# Editing a minibinder against a HicB-like antitoxin

The target is a HicB-like antitoxin domain-containing protein from Bacteroidales.

Target sequence: MKNSEYHRKLAADVMEKRKLKAVISGGKDLYGVWIEDVKGIFSDGETLEQTKHNLQEAIQLHIQGEDEADIPEALRGEYEIEYTFDISGFLKYYSTFISFAAMKEITGIAQKQLWSYVNGYRSPKKETSEKIINGVNAFCKELSQVQFR

Starting binder sequence: MAEDLEESLERLAELIKNQKNPEKREAKVRALERILRYVERERKNTEEGSEEAKAYRKLSEKAEEALRRIREER

Co-folded model of the target and the binder:
């Protein structure tokens, strides 16, 4: 029993649940969220917490009462939701903590442009999106290496 | 997001069209109506004439047309 329980526990530790990639996007008023590889599932919310909660409800609405064969393969069995941002979702959320002036220092993007992205007046082009992503990644890497006395 | 919403609208419309069970069909209609409510709320908060406002208007029209056809086929 101990060996069997150990092996069963070890297998559970190395088994990964299926990962569903959810993409959180931002509009002027609401966040939007969808599952990248499963069409027909969308939800929204005023906060990230509400948005994540409402996505789980939307998934249930999509599969509710369906025979398993009719459920998209990605949704069969156990899964874990991996939340990601597109640029607008990232900027919408983090503009509540990081000033546009600070975000300009991090990304190299002018404050007026950042403001327009957060408020939904413009979407960044591919080059601008890459610049934002690269700046954020570089900042996060630098921050993770900070040492305190 | 607009492209992903459009794909979801199209998928939901397809699922509804092919579904004969009333309860399963209604669940998909509610999902489509959720998208429409989101688009309408975001559209009223978007500056008129912007690219985002145009995208939301297109999505709203597509969702409303899909709902109209579904209701008329009953």
């Amino acid at each position: 029993m101990k060996n069997s329980e150990y092996h069963r526990k070890l297998a559970a530790d190395v088994m990964e649940k299926r990962k569903l990639k959810a993409v959180i996007s931002g509009g002027k008023d609401l966040y939007g969220v969808w599952i990248e590889d499963v069409k027909g599932i969308f939800s929204d919310g005023e906060t990230l917490e509400q948005t994540k909660h409402n996505l789980q409800e939307a998934i249930q609405l999509h599969i509710q009462g369906e025979d398993e064969a009719d459920i998209p393969e990605a949704l069969r069995g156990e899964y874990e939701i991996e939340y990601t941002f597109d640029i607008s979702g990232f900027l919408k959320y983090y503009s509540t903590f990081i000033s546009f002036a600070a975000m300009k220092e991090i990304t190299g993007i002018a404050q007026k442009q950042l403001w327009s992205y957060v408020n939904g007046y413009r979407s960044p082009k591919k080059e601008t999106s890459e610049k934002i992503i690269n700046g954020v990644n570089a900042f996060c890497k630098e921050l993770s290496q900070v040492q305190f006395r | 997001m607009a492209e992903d919403l459009e794909e979801s609208l199209e998928r939901l419309a397809e699922l509804i069209k092919n579904q004969k069970n009333p309860e399963k069909r209604e669940a998909k209609v509610r999902a489509l109506e959720r998208i429409l409510r989101y688009v309408e709320r975001e559209r009223k908060n978007t500056e008129e004439g912007s690219e985002e406002a145009k995208a939301y208007r297109k999505l709203s029209e597509k969702a409303e047309e899909a709902l109209r056809r579904i209701r008329e086929e009953r």

All structures and outcomes here are computed rather than measured, with effects on binding inferred from how the predicted complexes score.

## Candidate 1

Leu15Phe/Lys28Arg is predicted to be strongly deleterious. In the binder's second helix, Arg28 keeps lysine's salt bridge to target Glu66 and hydrogen bond to the His62 backbone, adding another to the Leu61 backbone. Position 15, in the first helix, only grazes target His62 either way. Distant contacts with target Gly27, Lys28 and Tyr121 disappear, so the bulkier side chains may shift the binder.

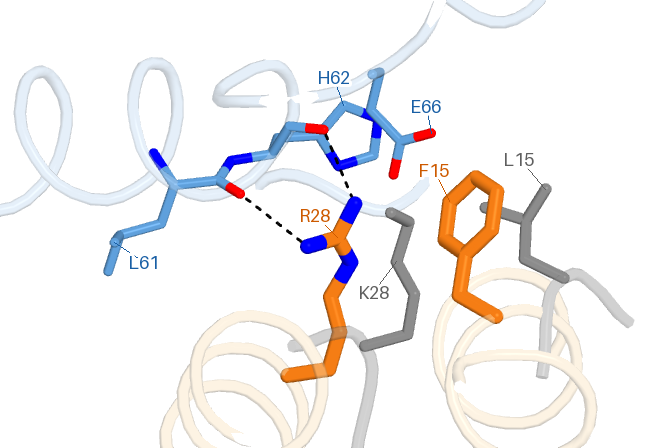
Lys28Arg and Leu15Phe near target Leu61, His62 and Glu66, with old side chains gray, new ones orange and target residues blue. Only one of the repeated predictions is pictured each time, with dashes for its possible hydrogen bonds; the text counts only contacts that most of the models share.

## Candidate 2

Arg34Phe/Arg41Leu is far inferior by the score. Both arginines lie in the binder's second helix: Arg34 hydrogen-bonds to target Ser43 and pairs with Glu57, while Arg41 pairs with target Asp29 and Glu46. The variant has no reliable docking position, plausibly because hydrophobic side chains cannot complement this acidic surface.

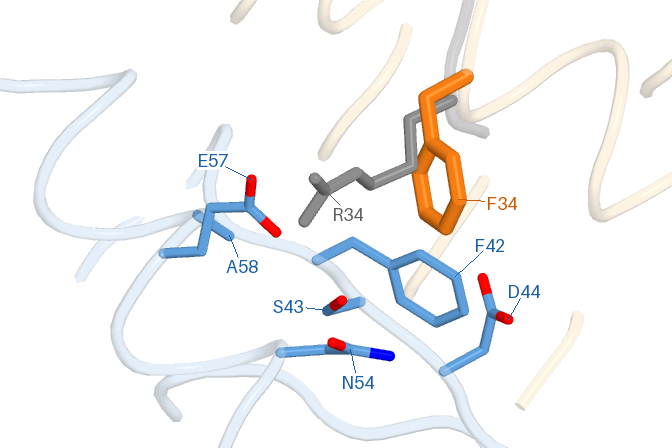
Arg34Phe, overlaid on the earlier pose, near target Ser43, Asp44 and Glu57.

## Candidate 3

Leu5Val/Tyr56Thr is predicted to be harmful, though less severely. In the binder's first helix, the shorter Val5 still rests against target Phe42, and position 56, in the third helix, makes no consistent contact before or after. Small gains and losses elsewhere do not clearly explain the result.

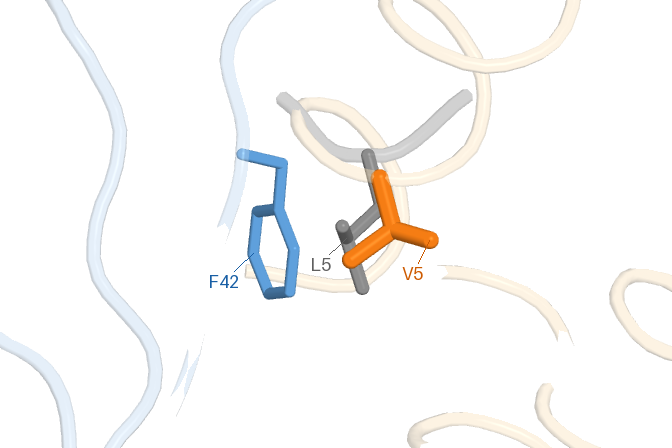
Leu5Val beside target Phe42.

## Candidate 4

Tyr38Met/Glu47Gln is predicted to be very harmful, leaving no dependable pose. Binder Tyr38, in the second helix, normally lies against target Leu30, Gly32, Phe42 and Asp44, while the binder's loop residue Glu47 touches target Tyr121. Glycine leaves room for a flat ring, and flexible methionine may fill that space poorly.

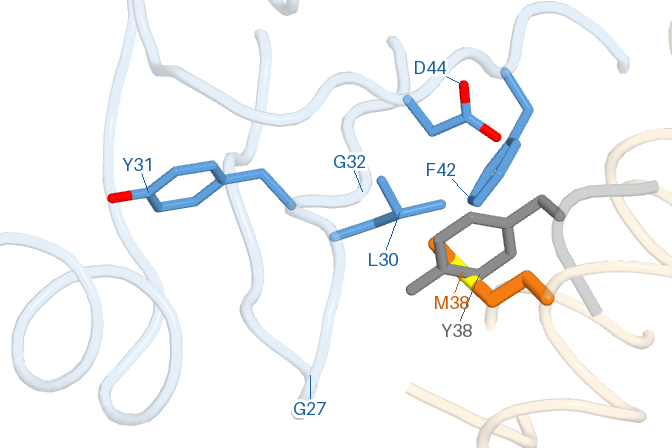
Tyr38Met among target Leu30, Gly32, Phe42 and Asp44.

## Candidate 5

By the score, Ser8Gln/Lys28Leu is much inferior to the running best. In the binder's first helix, Gln8 keeps serine's hydrogen bond to the target Gly40 backbone, adds one to Ile41 and touches Trp34. Leu28, however, gives up lysine's links to target His62 and Glu66, and binder Asp4 loses its hydrogen bond to target Trp34. These losses may outweigh the gain.

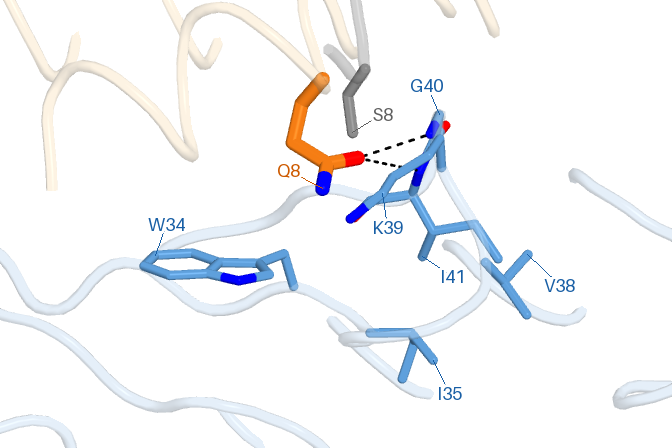
Ser8Gln near target Trp34, Gly40 and Ile41.

## Candidate 6

Gln19Lys/Tyr38Phe is predicted to be highly deleterious, and the binder cannot be placed with confidence. Its loop residue Gln19 only brushes target Glu66, whereas Tyr38 is well packed. Phenylalanine keeps the ring, which suggests that the hydroxyl matters, although Tyr38 shows no hydrogen bond to the target and Lys19 could also be responsible.

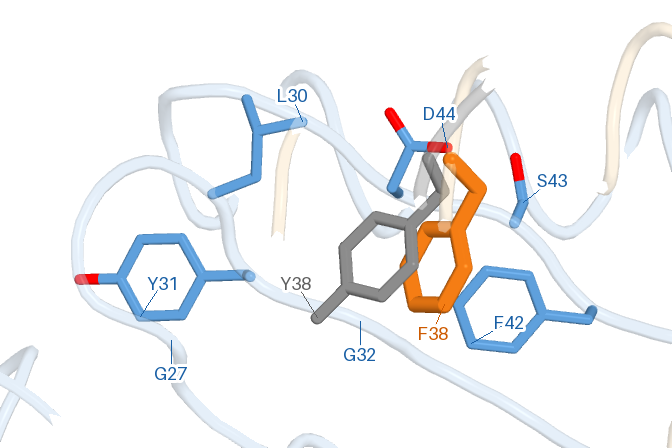
Tyr38Phe, overlaid on the earlier pose, near target Leu30, Gly32, Phe42 and Asp44.

## Candidate 7

Tyr38Ala/Glu42Val proves far inferior by the score, with no trustworthy pose. Alanine removes the binder's ring. One helical turn along, binder Glu42 normally hydrogen-bonds to the backbone of target Lys28, Asp29 and Leu30, which valine's side chain cannot do. Two neighboring anchors are probably lost together.

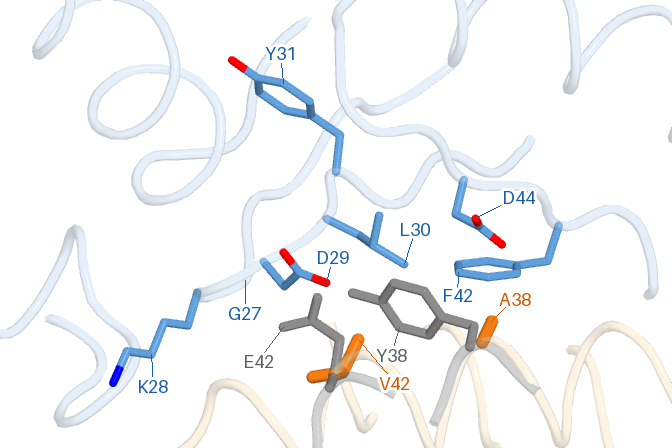
Tyr38Ala/Glu42Val, overlaid on the earlier pose, near target Lys28, Asp29, Leu30 and Phe42.

## Candidate 8

Tyr38Met/Tyr56Phe is predicted to be severely harmful, and docking is again uncertain. Binder Tyr56 has no stable target contact to lose, though it could support the fold. Methionine at 38 has now fared badly with two different partners, pointing to lost tyrosine packing as the likelier cause.

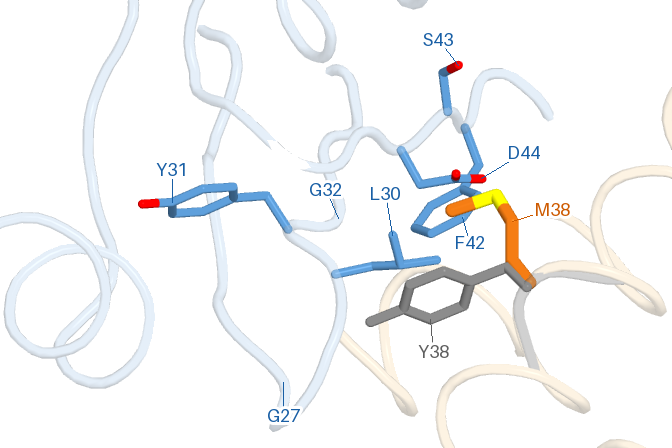
Tyr38Met, overlaid on the earlier pose, near target Leu30, Gly32, Phe42 and Asp44.

## Candidate 9

Asp4Glu/Glu52Leu is predicted to be beneficial and becomes the running best. In the binder's first helix, Glu4 retains aspartate's packing and hydrogen bond with target Trp34, and its extra methylene apparently brings target Lys39 within salt-bridge range. In the third helix, Leu52 still touches target Gly120 but loses the hydrogen bond to Ser123. Either edit could account for the gain, and both are carried forward.

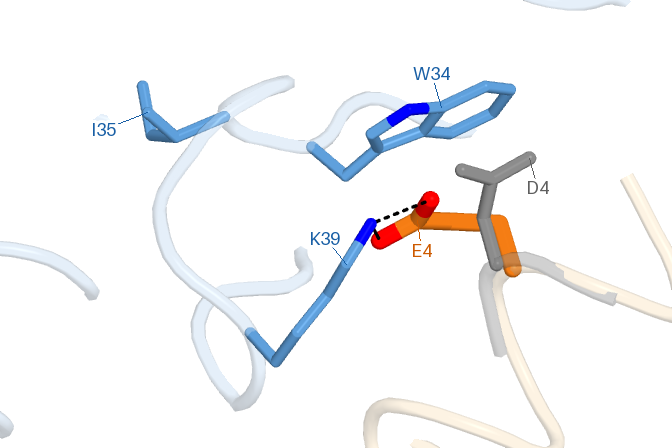
Asp4Glu beside target Trp34 and Lys39.

## Candidate 10

Glu7Asp/Tyr38Lys is predicted to be strongly deleterious. Asp7, in the binder's first helix, preserves the salt bridge to target Lys39. Lys38 hydrogen-bonds to the target Leu30 backbone, but of tyrosine's packing partners it keeps only Phe42. The second helix also loses contacts with target Gly27, Leu61 and His62, suggesting that a slender chain seats it less well than the ring.

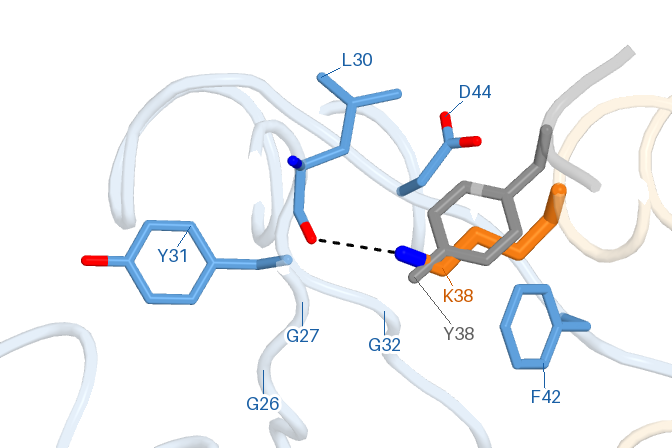
Tyr38Lys near target Leu30, Gly32, Phe42 and Asp44.

## Candidate 11

Ser8Asn/Asn45Asp is superior by the score, and both edits join the running best. Where binder Ser8 bonded only to the target Gly40 backbone, Asn8 bonds to the backbones of Gly40 and Ile41 and packs against Gly40 and Phe42. An amide can both donate and accept hydrogen bonds, which suits exposed loop backbone.

In the binder's loop, Asp45 gives up packing against target Lys28 and Asp29 and puts a like charge near the latter. Binder Arg41 loses its bridge to that aspartate, while binder Thr46 gains contact with target Tyr121. Asn8 looks the likelier source of improvement, but it is not tested alone.

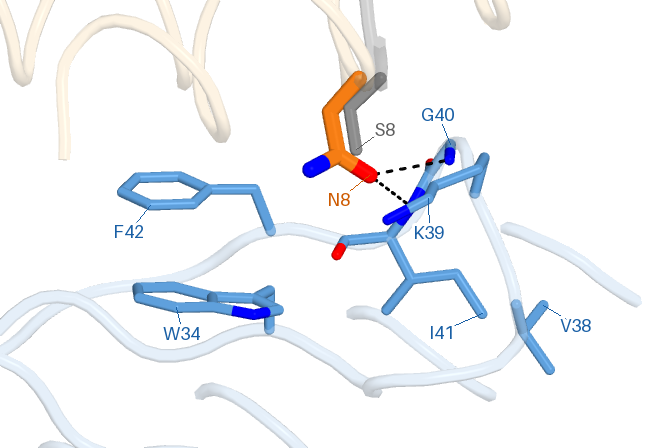
Ser8Asn against target Gly40, Ile41 and Phe42.

## Candidate 12

Ala27Gln/Ile35Phe, both in the binder's second helix, is predicted to be very harmful. Gln27 hardly meets target Leu61, against which alanine packed. Phe35 touches target Phe42 as isoleucine did, but binder Met1 loses target Gly32 and Phe42, and the Glu4 bridge to target Lys39 breaks. The added bulk may displace the first helix.

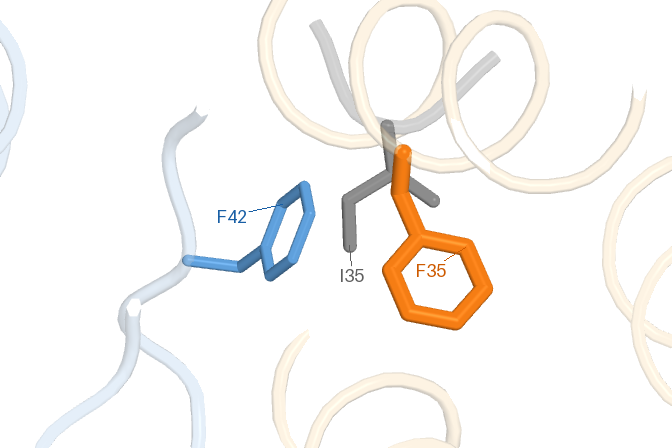
Ile35Phe beside target Phe42.

## Candidate 13

The score rates Arg30Glu/Glu42Asp as far inferior. In the binder's second helix, Glu30 loses arginine's packing against target Leu61. Asp42 keeps the hydrogen bond to the target Lys28 backbone but not those to Asp29 and Leu30, perhaps because it is shorter. Binder Met1 and Glu4 also lose contacts.

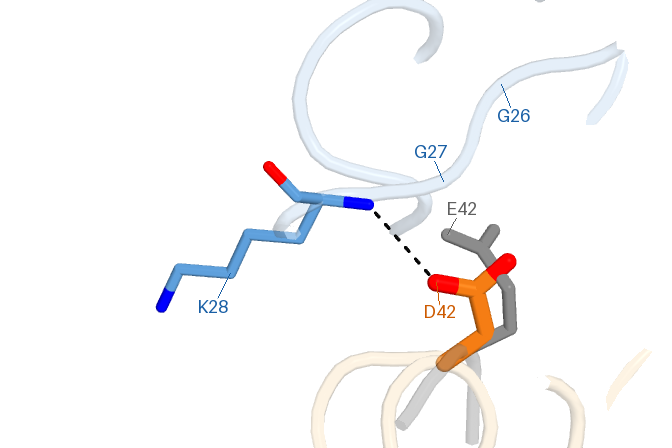
Glu42Asp near target Gly27 and Lys28, with the old binder overlaid on the new pose.

## Candidate 14

Lys24Asp/Ala27Leu is predicted to be highly deleterious and yields no credible pose. Lys24, in the binder's second helix, hydrogen-bonds to the target Gly65 backbone and lies against Glu66. Aspartate there may be repelled by target Glu66 and Asp67, while Leu27 may crowd target Leu61, where alanine fits.

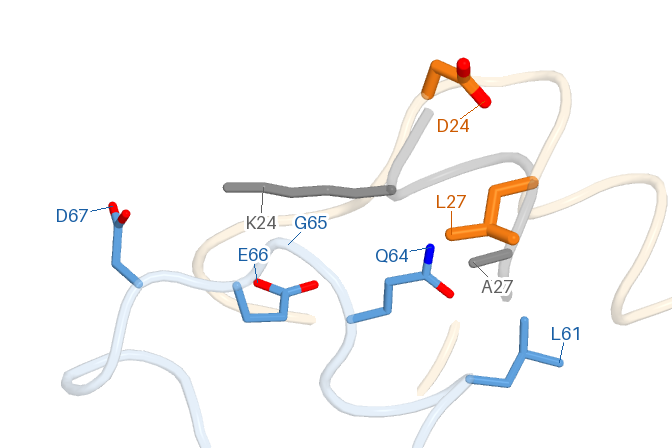
Lys24Asp/Ala27Leu, overlaid on the earlier pose, near target Leu61, Gly65, Glu66 and Asp67.

## Candidate 15

Ile35Val/Glu42Asp is much inferior by the score, despite two conservative edits. Binder Val35 still touches target Phe42. This time Asp42 bonds to the backbone of target Asp29 and Leu30 but misses Lys28, and binder Met1 and Asn8 lose some packing. In neither candidate does aspartate make all three of glutamate's bonds, suggesting that length matters alongside charge.

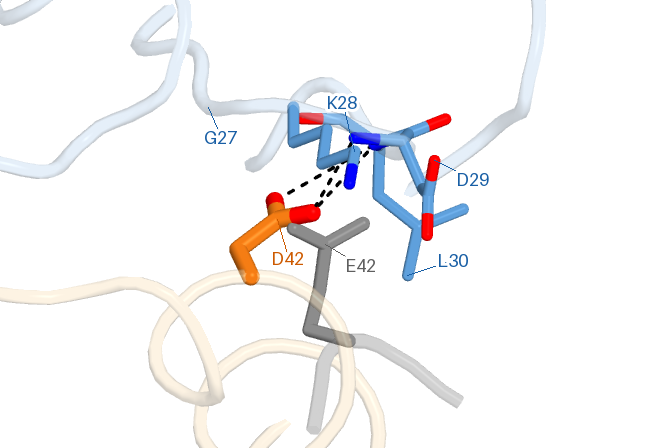
Glu42Asp beside target Gly27, Lys28, Asp29 and Leu30.

## Candidate 16

Arg11Asn/Glu42Thr is predicted to be severely harmful. In the binder's first helix, Asn11 keeps arginine's contact with target Lys39 but not Gly40. Thr42 makes none of glutamate's backbone hydrogen bonds and merely skims the target, and binder Met1 and Glu4 again lose contacts. Removing the like charge near target Asp29 apparently does not compensate.

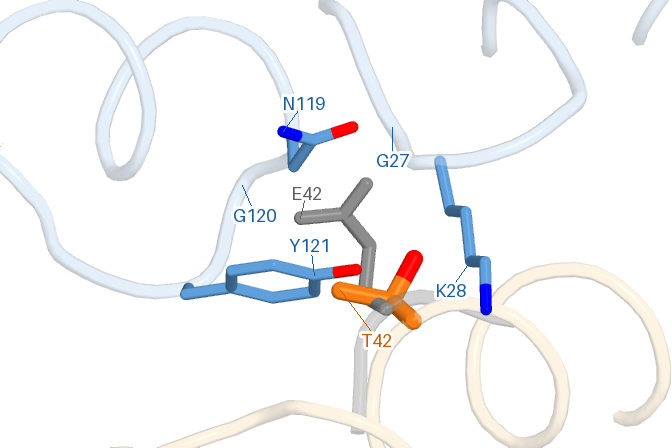
Glu42Thr near target Gly27, Lys28, Asn119 and Tyr121, with the old binder overlaid on the new pose.

## What the target wants from a binder

The best design overall is candidate 11, carrying Asp4Glu/Ser8Asn/Asn45Asp/Glu52Leu. It is far superior to the start by the score, and its predicted interface is confident.

Final binder sequence: MAEELEENLERLAELIKNQKNPEKREAKVRALERILRYVERERKDTEEGSELAKAYRKLSEKAEEALRRIREER

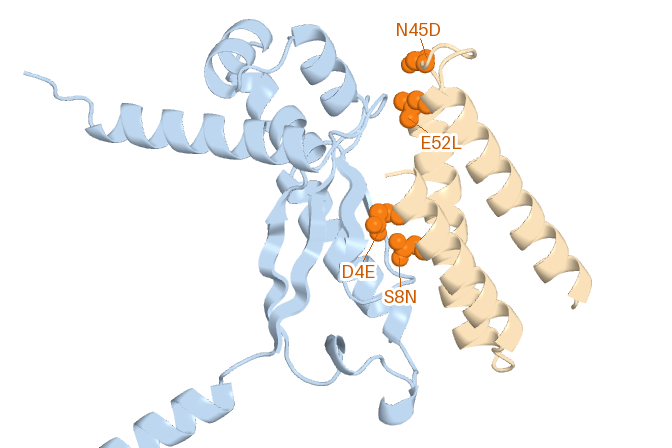
The final complex, with the target pale blue, the binder pale orange and the side chains changed by Asp4Glu/Ser8Asn/Asn45Asp/Glu52Leu as orange spheres.

Because every candidate pairs two edits, preferences at single positions remain inferences. In the binder's second helix, the predictions favor Tyr38 lying over target Leu30, Gly32, Phe42 and Asp44, and Glu42 reaching the backbone of target residues 28 to 30. Every candidate that replaces either is far inferior, even with phenylalanine at 38 or aspartate at 42.

Around these anchors, the predictions favor long, basic binder side chains: Lys24 and Lys28 near target Glu66, Arg34 at target Ser43 and Asp44, and Arg41 at target Glu46. They also favor keeping binder Ala27 and Arg30 against target Leu61, and binder Ile35 against target Phe42.

In the first helix, they favor acids at 4 and 7 that reach target Lys39, asparagine at 8 for the target's Gly40 and Ile41 backbone, and packing from binder Met1, Leu5 and Arg11. Binder Leu52 fits against target Gly120 and Tyr121, while Asp45 is at least tolerated.

The predictions weigh against replacing the basic residues with hydrophobic or acidic ones, adding bulk at 27 or 35, and shortening Glu42. They also disfavor edits that preserve a local contact while loosening the rest of the interface.